The site on UPF0102 protein FHR99_001325 poses a problem of mixed chemistry. Its helices, strands and loops set aliphatic and aromatic side chains among amides and charged groups, so a binder must cover nonpolar surface without leaving polar atoms buried and unpaired. All effects on binding described here are estimated from computed structures, and none has been tested by experiment.

Target sequence: MRRKATAANRTQFGNFVEEQTCRWLTQQGVHILERNFRCRSGEIDIIGRHRGFLVFIEVRFRRSNRYGGAAASVDARKQLKLAKAAQFFLLRHRALQNAACRFDVIAVSGKNVQPGSDQLEFDWHRAAFSLDDISHAF

Starting binder sequence: MKDKEEAFKKFIKESQAYIKSIKENGNDEELRKKFIKKAKEILKPFSNSPKNDEIPASFKFRIQLFIIRLKTKAKD

Predicted structure:
Amino acid sequence: MRRKATAANRTQFGNFVEEQTCRWLTQQGVHILERNFRCRSGEIDIIGRHRGFLVFIEVRFRRSNRYGGAAASVDARKQLKLAKAAQFFLLRHRALQNAACRFDVIAVSGKNVQPGSDQLEFDWHRAAFSLDDISHAF
Amino acid sequence: MKDKEEAFKKFIKESQAYIKSIKENGNDEELRKKFIKKAKEILKPFSNSPKNDEIPASFKFRIQLFIIRLKTKAKD
Repeated sequence: MRRKATAANRTQFGNFVEEQTCRWLTQQGVHILERNFRCRSGEIDIIGRHRGFLVFIEVRFRRSNRYGGAAASVDARKQLKLAKAAQFFLLRHRALQNAACRFDVIAVSGKNVQPGSDQLEFDWHRAAFSLDDISHAF
Repeated sequence: MKDKEEAFKKFIKESQAYIKSIKENGNDEELRKKFIKKAKEILKPFSNSPKNDEIPASFKFRIQLFIIRLKTKAKD
């Protein structure tokens, strides 16, 4: 990681949160397959395997605020983009064509969090939404 | 089991061909209608007794992704 600078600090913070999330997921028994998968239809923050599932994971950072409020809910448009990106990933990875799949959300929170801090909290919403939810919205 | 696997493979192959054709030729309502017809024929063995013939989760997930793609393409 480079020294201080400019707008790189904001990118550095996002990278820090994602890195800590991957470490935490590994401790929870997730095998990380890919990070920051991008295609024209959308992107997926983390792709992993957990208990026989291929898991498409969205990471959301939230302020520590009220009483937990609405967890890191993902709106229907973002859900659609995640689904389209997942489809593209599966088409490119034939070895995974028989894997059971799901979408998870990790809500990450903390006060005064900065690179090098270990003060992140992780709230893991397994199967946070389904393709049925997306089909109903559209 | 083997009938379901063959149907799944055929559905994946046809889905890949459809996506390729859209990329090369752009959206075409006639092409979409042809693909829907083929998909219905391929999936016909699953429509009569879905309760007794459980569809593998991976197969159901991919069929649902296809349906979502068709629905959202219709809005273009």

The starting design, a 76-residue minibinder, has no reliably modeled position on the target. It is the initial reference, the best design so far, from which each variant is made and against which it is compared.

The variant carrying S58->G and F66->Y, both in binder helix 3, is predicted to be far better able to bind the target. A defined complex appears, in which G58 forms a backbone-to-backbone hydrogen bond with target N98, while Y66 only grazes target Q87. Losing the serine side chain may let the helix approach the target loop more closely, although neither substitution is isolated. Both are carried forward.

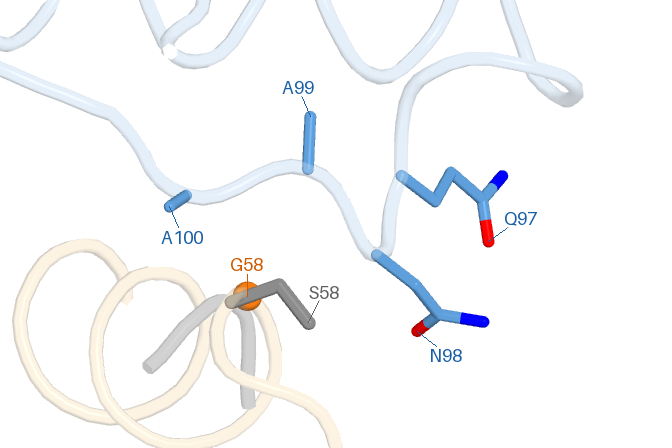
S58->G near target Q97, N98, A99 and A100, with the old side chain in gray, the new residue in orange and target residues in blue. These views use one predicted model apiece and draw its polar contacts as dashes; the text counts only contacts that most of the models share.

The modeled complex suggests that Q64->E, in helix 3, loosens binding relative to the reference. Q64 rests against target L131 and hydrogen-bonds to target D132; glutamate keeps the packing but loses the bond. An amide can donate a hydrogen bond to aspartate, whereas a carboxylate cannot and probably repels it. Q64 stays.

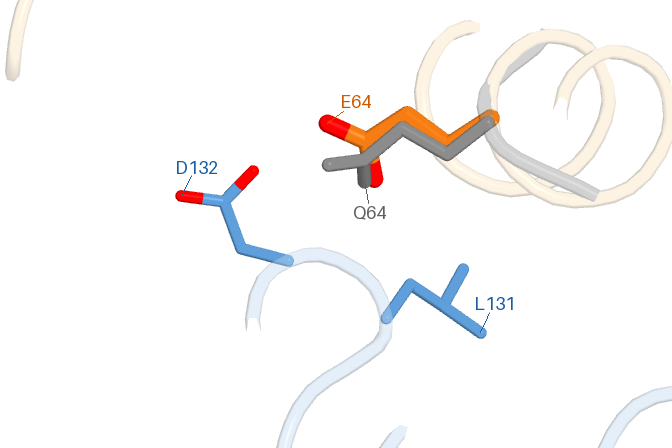
Q64->E beside target L131 and D132.

Pairing K23->L in helix 1 with F59->H in helix 3 seems to hurt predicted binding severely. Neither original residue has a persistent target contact, and the variant cannot be placed reliably, so the contacts do not explain the loss. Both substitutions are dropped.

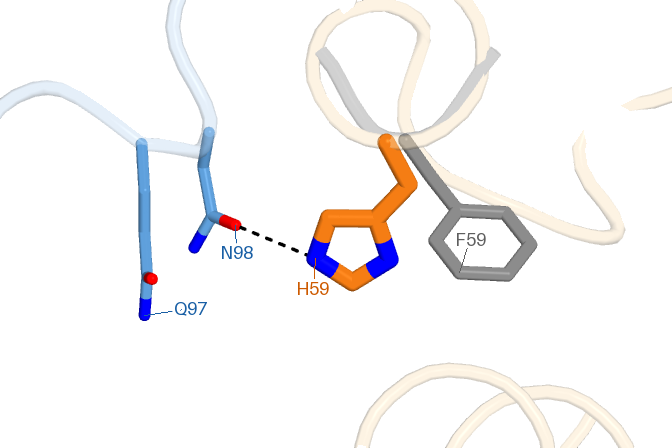
F59->H with target Q97 and N98.

The combination of K20->R in helix 1 and R69->F in helix 3 seems to hurt in the model. Binder position 20 makes no lasting target contact with either side chain. Position 69 exchanges packing against target Q87 for target F88, and binder P56 loses its contact with target N98. The new aromatic contact apparently does not repay these losses, and the reference stands.

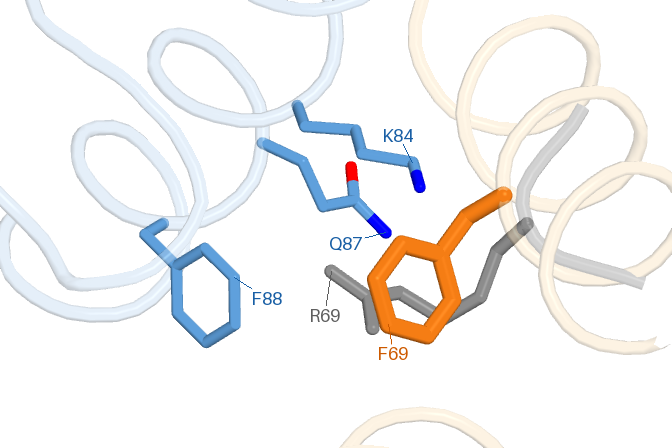
R69->F with target K84, Q87 and F88.

With R69->F alone, the binder's hold on the target is expected to loosen greatly. R69 lies against target Q87 in the reference, whereas the variant has no dependable binding geometry. Phenylalanine is therefore unfavorable in this background, and the contacts do not show why the loss is milder alongside K20->R. The variant is set aside.

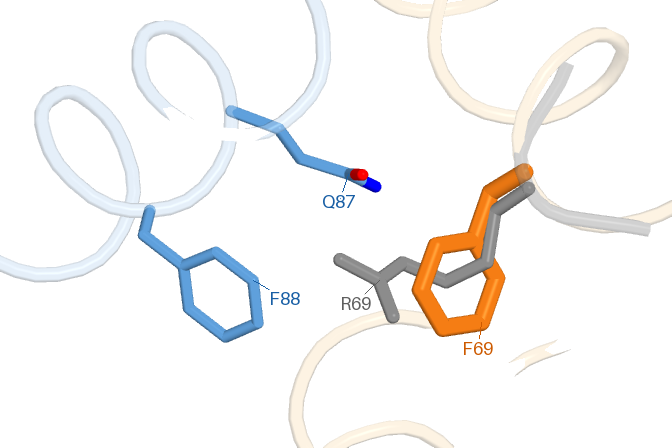
R69->F beside target Q87 and F88.

The variant with Q64->M and, in the terminal loop, D76->P is predicted to be far less able to bind. No trustworthy complex emerges. Methionine cannot reproduce the hydrogen bond from Q64 to target D132, and proline restricts the backbone at a position that only brushes target K84. Either could contribute, and neither is kept.

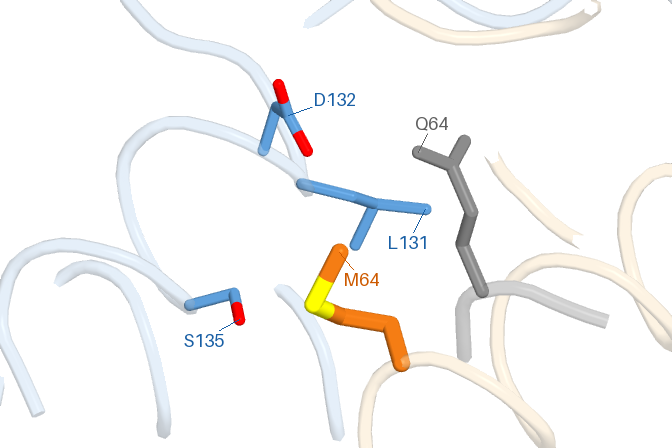
Q64->M with target L131, D132 and S135.

Modeling suggests that F61->M together with R69->F, both in helix 3, tightens binding greatly relative to the reference. F61 packs against target F56, L90, C101, F103 and L131. M61 keeps the last three of these and exchanges the others for target R102 and S130. F69 reaches target F88 and L91 as well as Q87, the arginine's former partner.

The binder also shifts. Its F8 meets target N98 and its I55 meets target F53 and A100, while binder P56 and G58 release target N98 and binder A57 leaves target A100. Since R69->F alone is harmful, flexible methionine plausibly permits a seating against the target strand that brings F69 onto the nonpolar patch of the target helix. F61->M is not tested alone, and the pair enters the reference together.

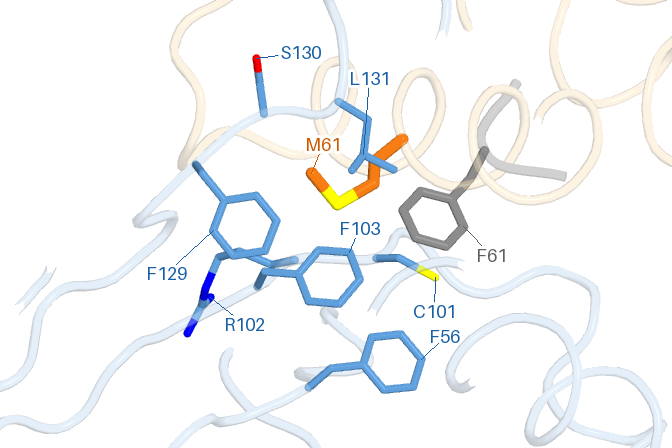
F61->M among target F56, C101, R102, F103, F129, S130 and L131.

F69->D seems to hurt computed binding severely. The ring that covers target Q87, F88 and L91 is removed, and the model no longer settles on a placement. A short, charged side chain is probably a poor partner for this largely nonpolar patch, where it would shed water for little return. F69 is retained.

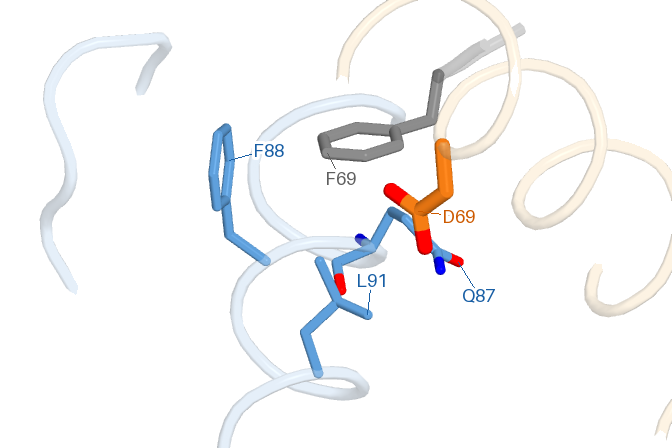
F69->D, overlaid on the earlier design's pose, with target Q87, F88 and L91.

The double change K60->R and Y66->D, in helix 3, seems to do almost nothing to predicted binding. R60 preserves the lysine's salt bridge to target D132, and D66 turns a glancing contact with target Q87 into a hydrogen bond. Binder Q16 and the backbone of binder L65 also bond to Q87, and binder I12 packs against target Q97, but F69 loses target L91. The polar gains may be offset by desolvation and lost packing. The reference is unchanged.

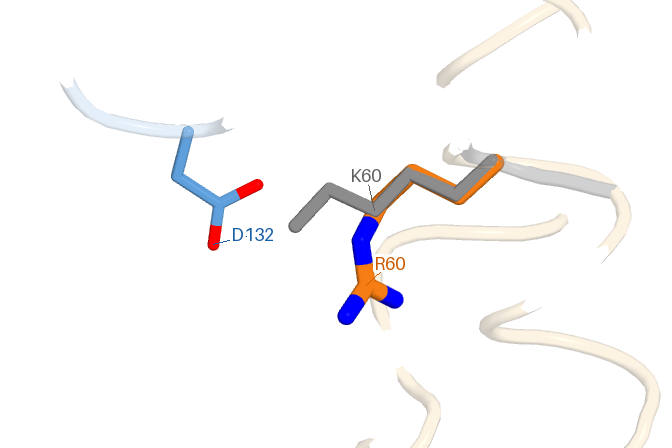
K60->R beside target D132.

With F69->H in place, the binder's hold is expected to loosen sharply. The packing of F69 against target Q87, F88 and L91 gives way to a complex too uncertain to interpret. Histidine is aromatic but smaller and more polar, which suggests that the patch needs a broad nonpolar face. The substitution is not adopted.

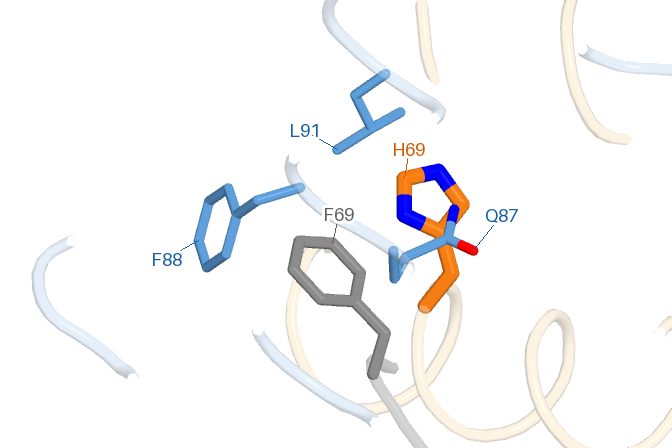
F69->H, overlaid on the earlier design's pose, with target Q87, F88 and L91.

The variant combining M61->W and R62->L in helix 3 is predicted to be much less able to bind, and it has no reliable placement. Tryptophan may be too bulky for the space M61 occupies by target C101, F103 and L131. Leucine cannot make the hydrogen bonds that R62 gives to target Q87 and Q97, including the Q97 backbone. The two effects cannot be separated, and both substitutions are discarded.

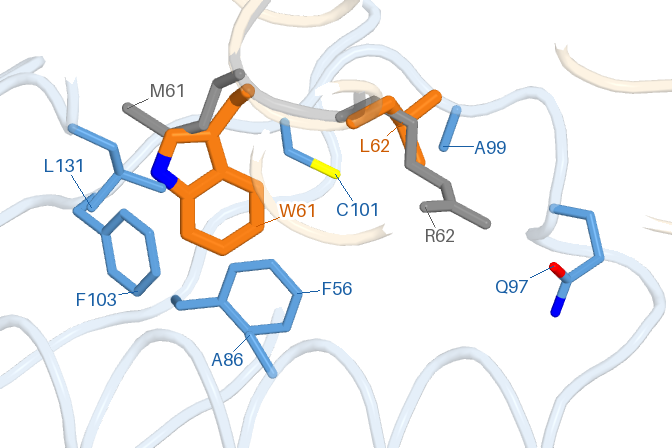
M61->W and R62->L, overlaid on the earlier design's pose, with target F56, A86, Q97, A99, C101, F103 and L131.

The modeled complex suggests that I12->V, in helix 1, tightens binding relative to the reference. I12 only skims target Q97 and N98, whereas valine packs against Q97, although binder I68 loses target A83. The shorter, still branched side chain may let helix 1 sit more snugly against this target loop. V12 is carried forward.

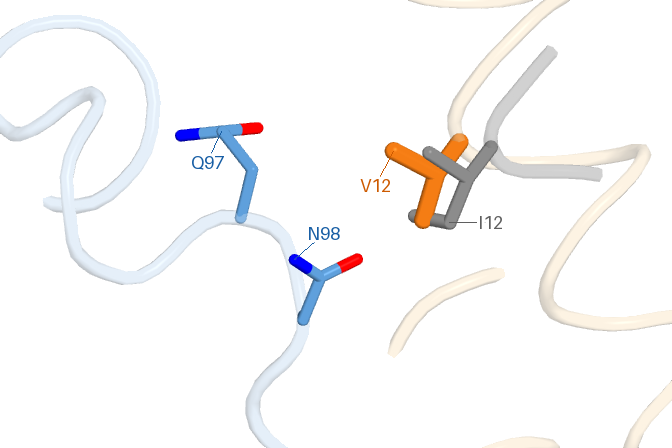
I12->V beside target Q97 and N98.

Combining Q16->N in helix 1 with Y66->V in helix 3 seems to matter little for predicted binding. Q16 has only marginal contact with target Q97, while N16 hydrogen-bonds to target Q87 and lies against target L91. Binder position 66 remains at the fringe of Q87. Among other changes, binder K20 gains L91 as F69 loses it, and binder R62 trades a bond to the target A99 backbone for one to Q87. These exchanges appear to cancel, and the reference stands.

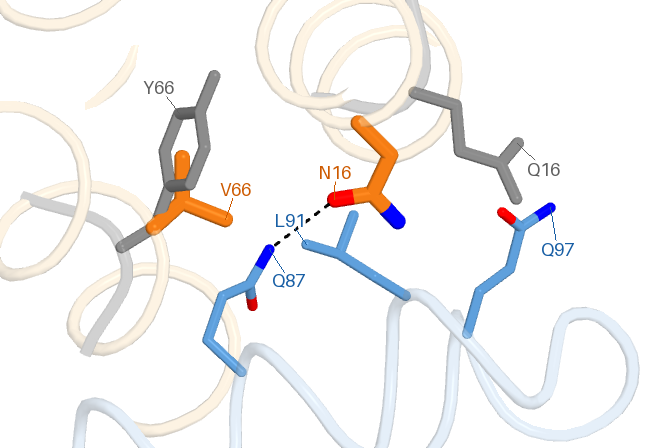
Q16->N and Y66->V, with the old binder overlaid on the new pose, near target Q87, L91 and Q97.

The change of E54->H in a binder loop together with Q64->Y seems to hurt greatly in the model. H54 loses the glutamate's faint contact with target F53. Y64 packs against target L131, D132 and S135 and still bonds to D132, but lacks the glutamine's hydrogen bond to S135, and the binder sits differently. The larger ring may force that rearrangement, though its effect is not isolated. Neither substitution is kept.

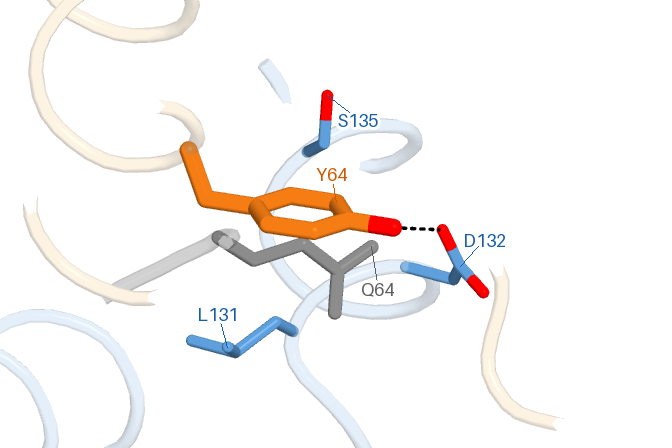
Q64->Y with target L131, D132 and S135.

When I68->R in helix 3 and A74->R in the terminal loop are both present, the binder's hold is expected to loosen greatly, with no well-defined complex. I68 lies against target L131, I134 and F138, and A74 against target K84 and F88. Arginine would probably bring charge into a nonpolar cluster at the first position, and bulk and like charge next to K84 at the second. The reference keeps both original residues.

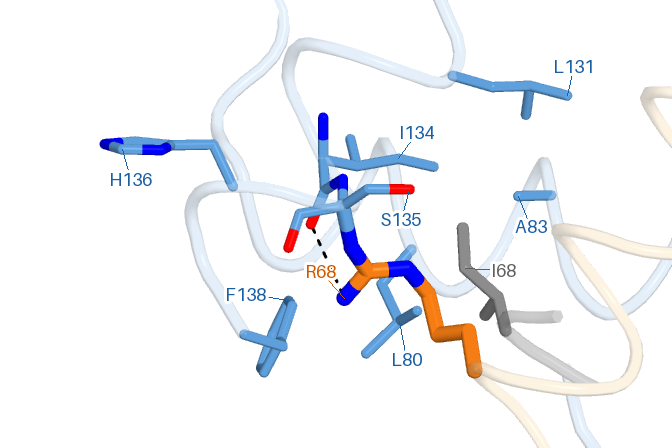
I68->R among target L80, A83, L131, I134, S135, H136 and F138.

The K23->L variant is predicted to be less able to bind and is not retained. Neither side chain at this helix 1 position engages the target consistently, so the effect is presumably indirect: binder K20 approaches the like-charged target R94, and binder R62 loses its packing against target Q97. This substitution may thus explain part of the earlier loss with F59->H, although the background differs.

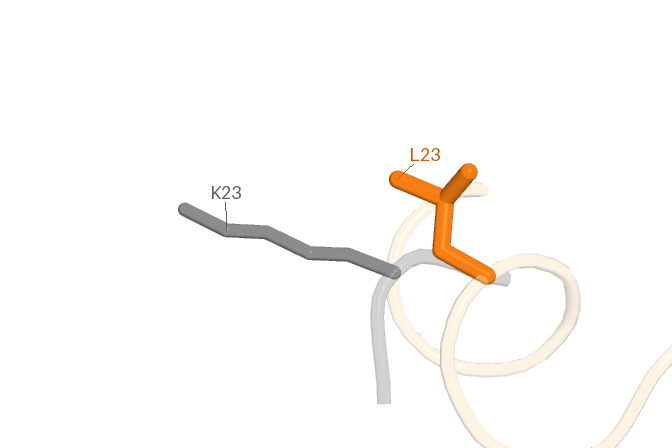
K23->L, with no target residue near enough to be drawn.

Modeling suggests that F69->Y together with D76->E leaves binding essentially unchanged. Y69 covers target Q87, F88 and L91 as phenylalanine does, and E76 preserves the aspartate's packing against target F88 and its salt bridge to target R92. Both substitutions appear to conserve the relevant chemistry, a six-membered aromatic ring and a negative charge. Neither is carried forward.

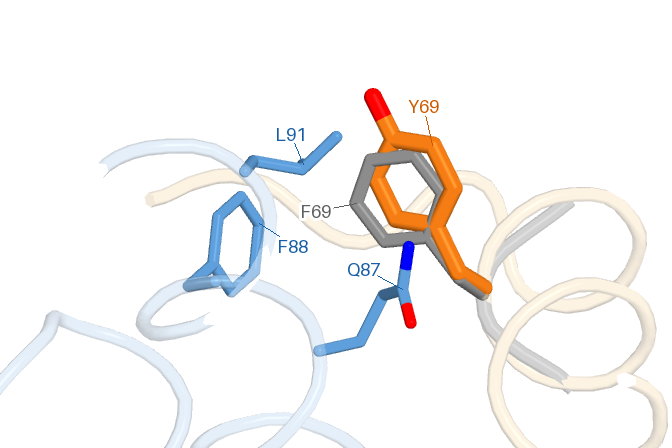
F69->Y beside target Q87, F88 and L91.

The best design overall carries I12->V, S58->G, F61->M, F66->Y and R69->F. It has a confidently modeled interface and is predicted to bind far better than the starting design.

Final binder sequence: MKDKEEAFKKFVKESQAYIKSIKENGNDEELRKKFIKKAKEILKPFSNSPKNDEIPAGFKMRIQLYIIFLKTKAKD

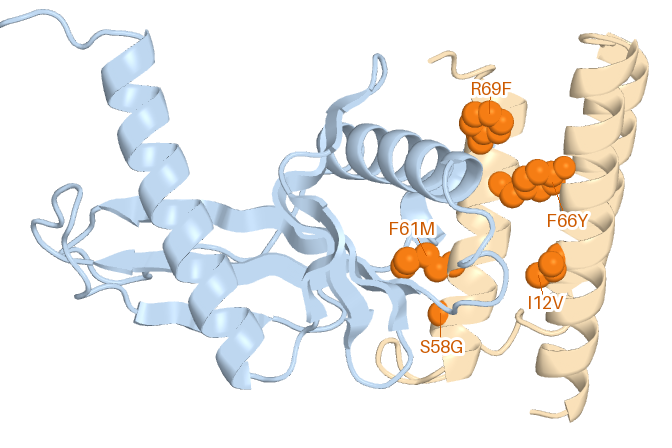
The final complex, with the target in pale blue, the binder in pale orange and side chains that differ from the start as orange spheres.

The predictions favor a binder that presents a nonpolar helical face bordered by matched polar groups. Flexible M61 lies against target C101, F103 and L131, and binder L65 and I68 extend the cover around L131. With M61 present, phenylalanine or tyrosine at binder position 69 suits target Q87, F88 and L91. Small residues appear useful where the chains approach closely: binder G58 bonds to the target C101 backbone in the final complex, and binder V12 fits against target Q97.

At the border, the models favor binder R62 for the backbone of target L96, Q97 and A99, binder Q64 for target D132 and S135, a positive charge at binder position 60 for D132, and a negative charge at binder position 76 for target R92. Binder position 66 appears permissive. The predictions disfavor an acid at binder position 64, aspartate or histidine at 69, and leucine at 23, even though that position lies outside the contact surface. On the weaker evidence of paired substitutions, they also disfavor bulky rings at 61 and 64, loss of the arginine at 62, and added arginines at 68 and 74.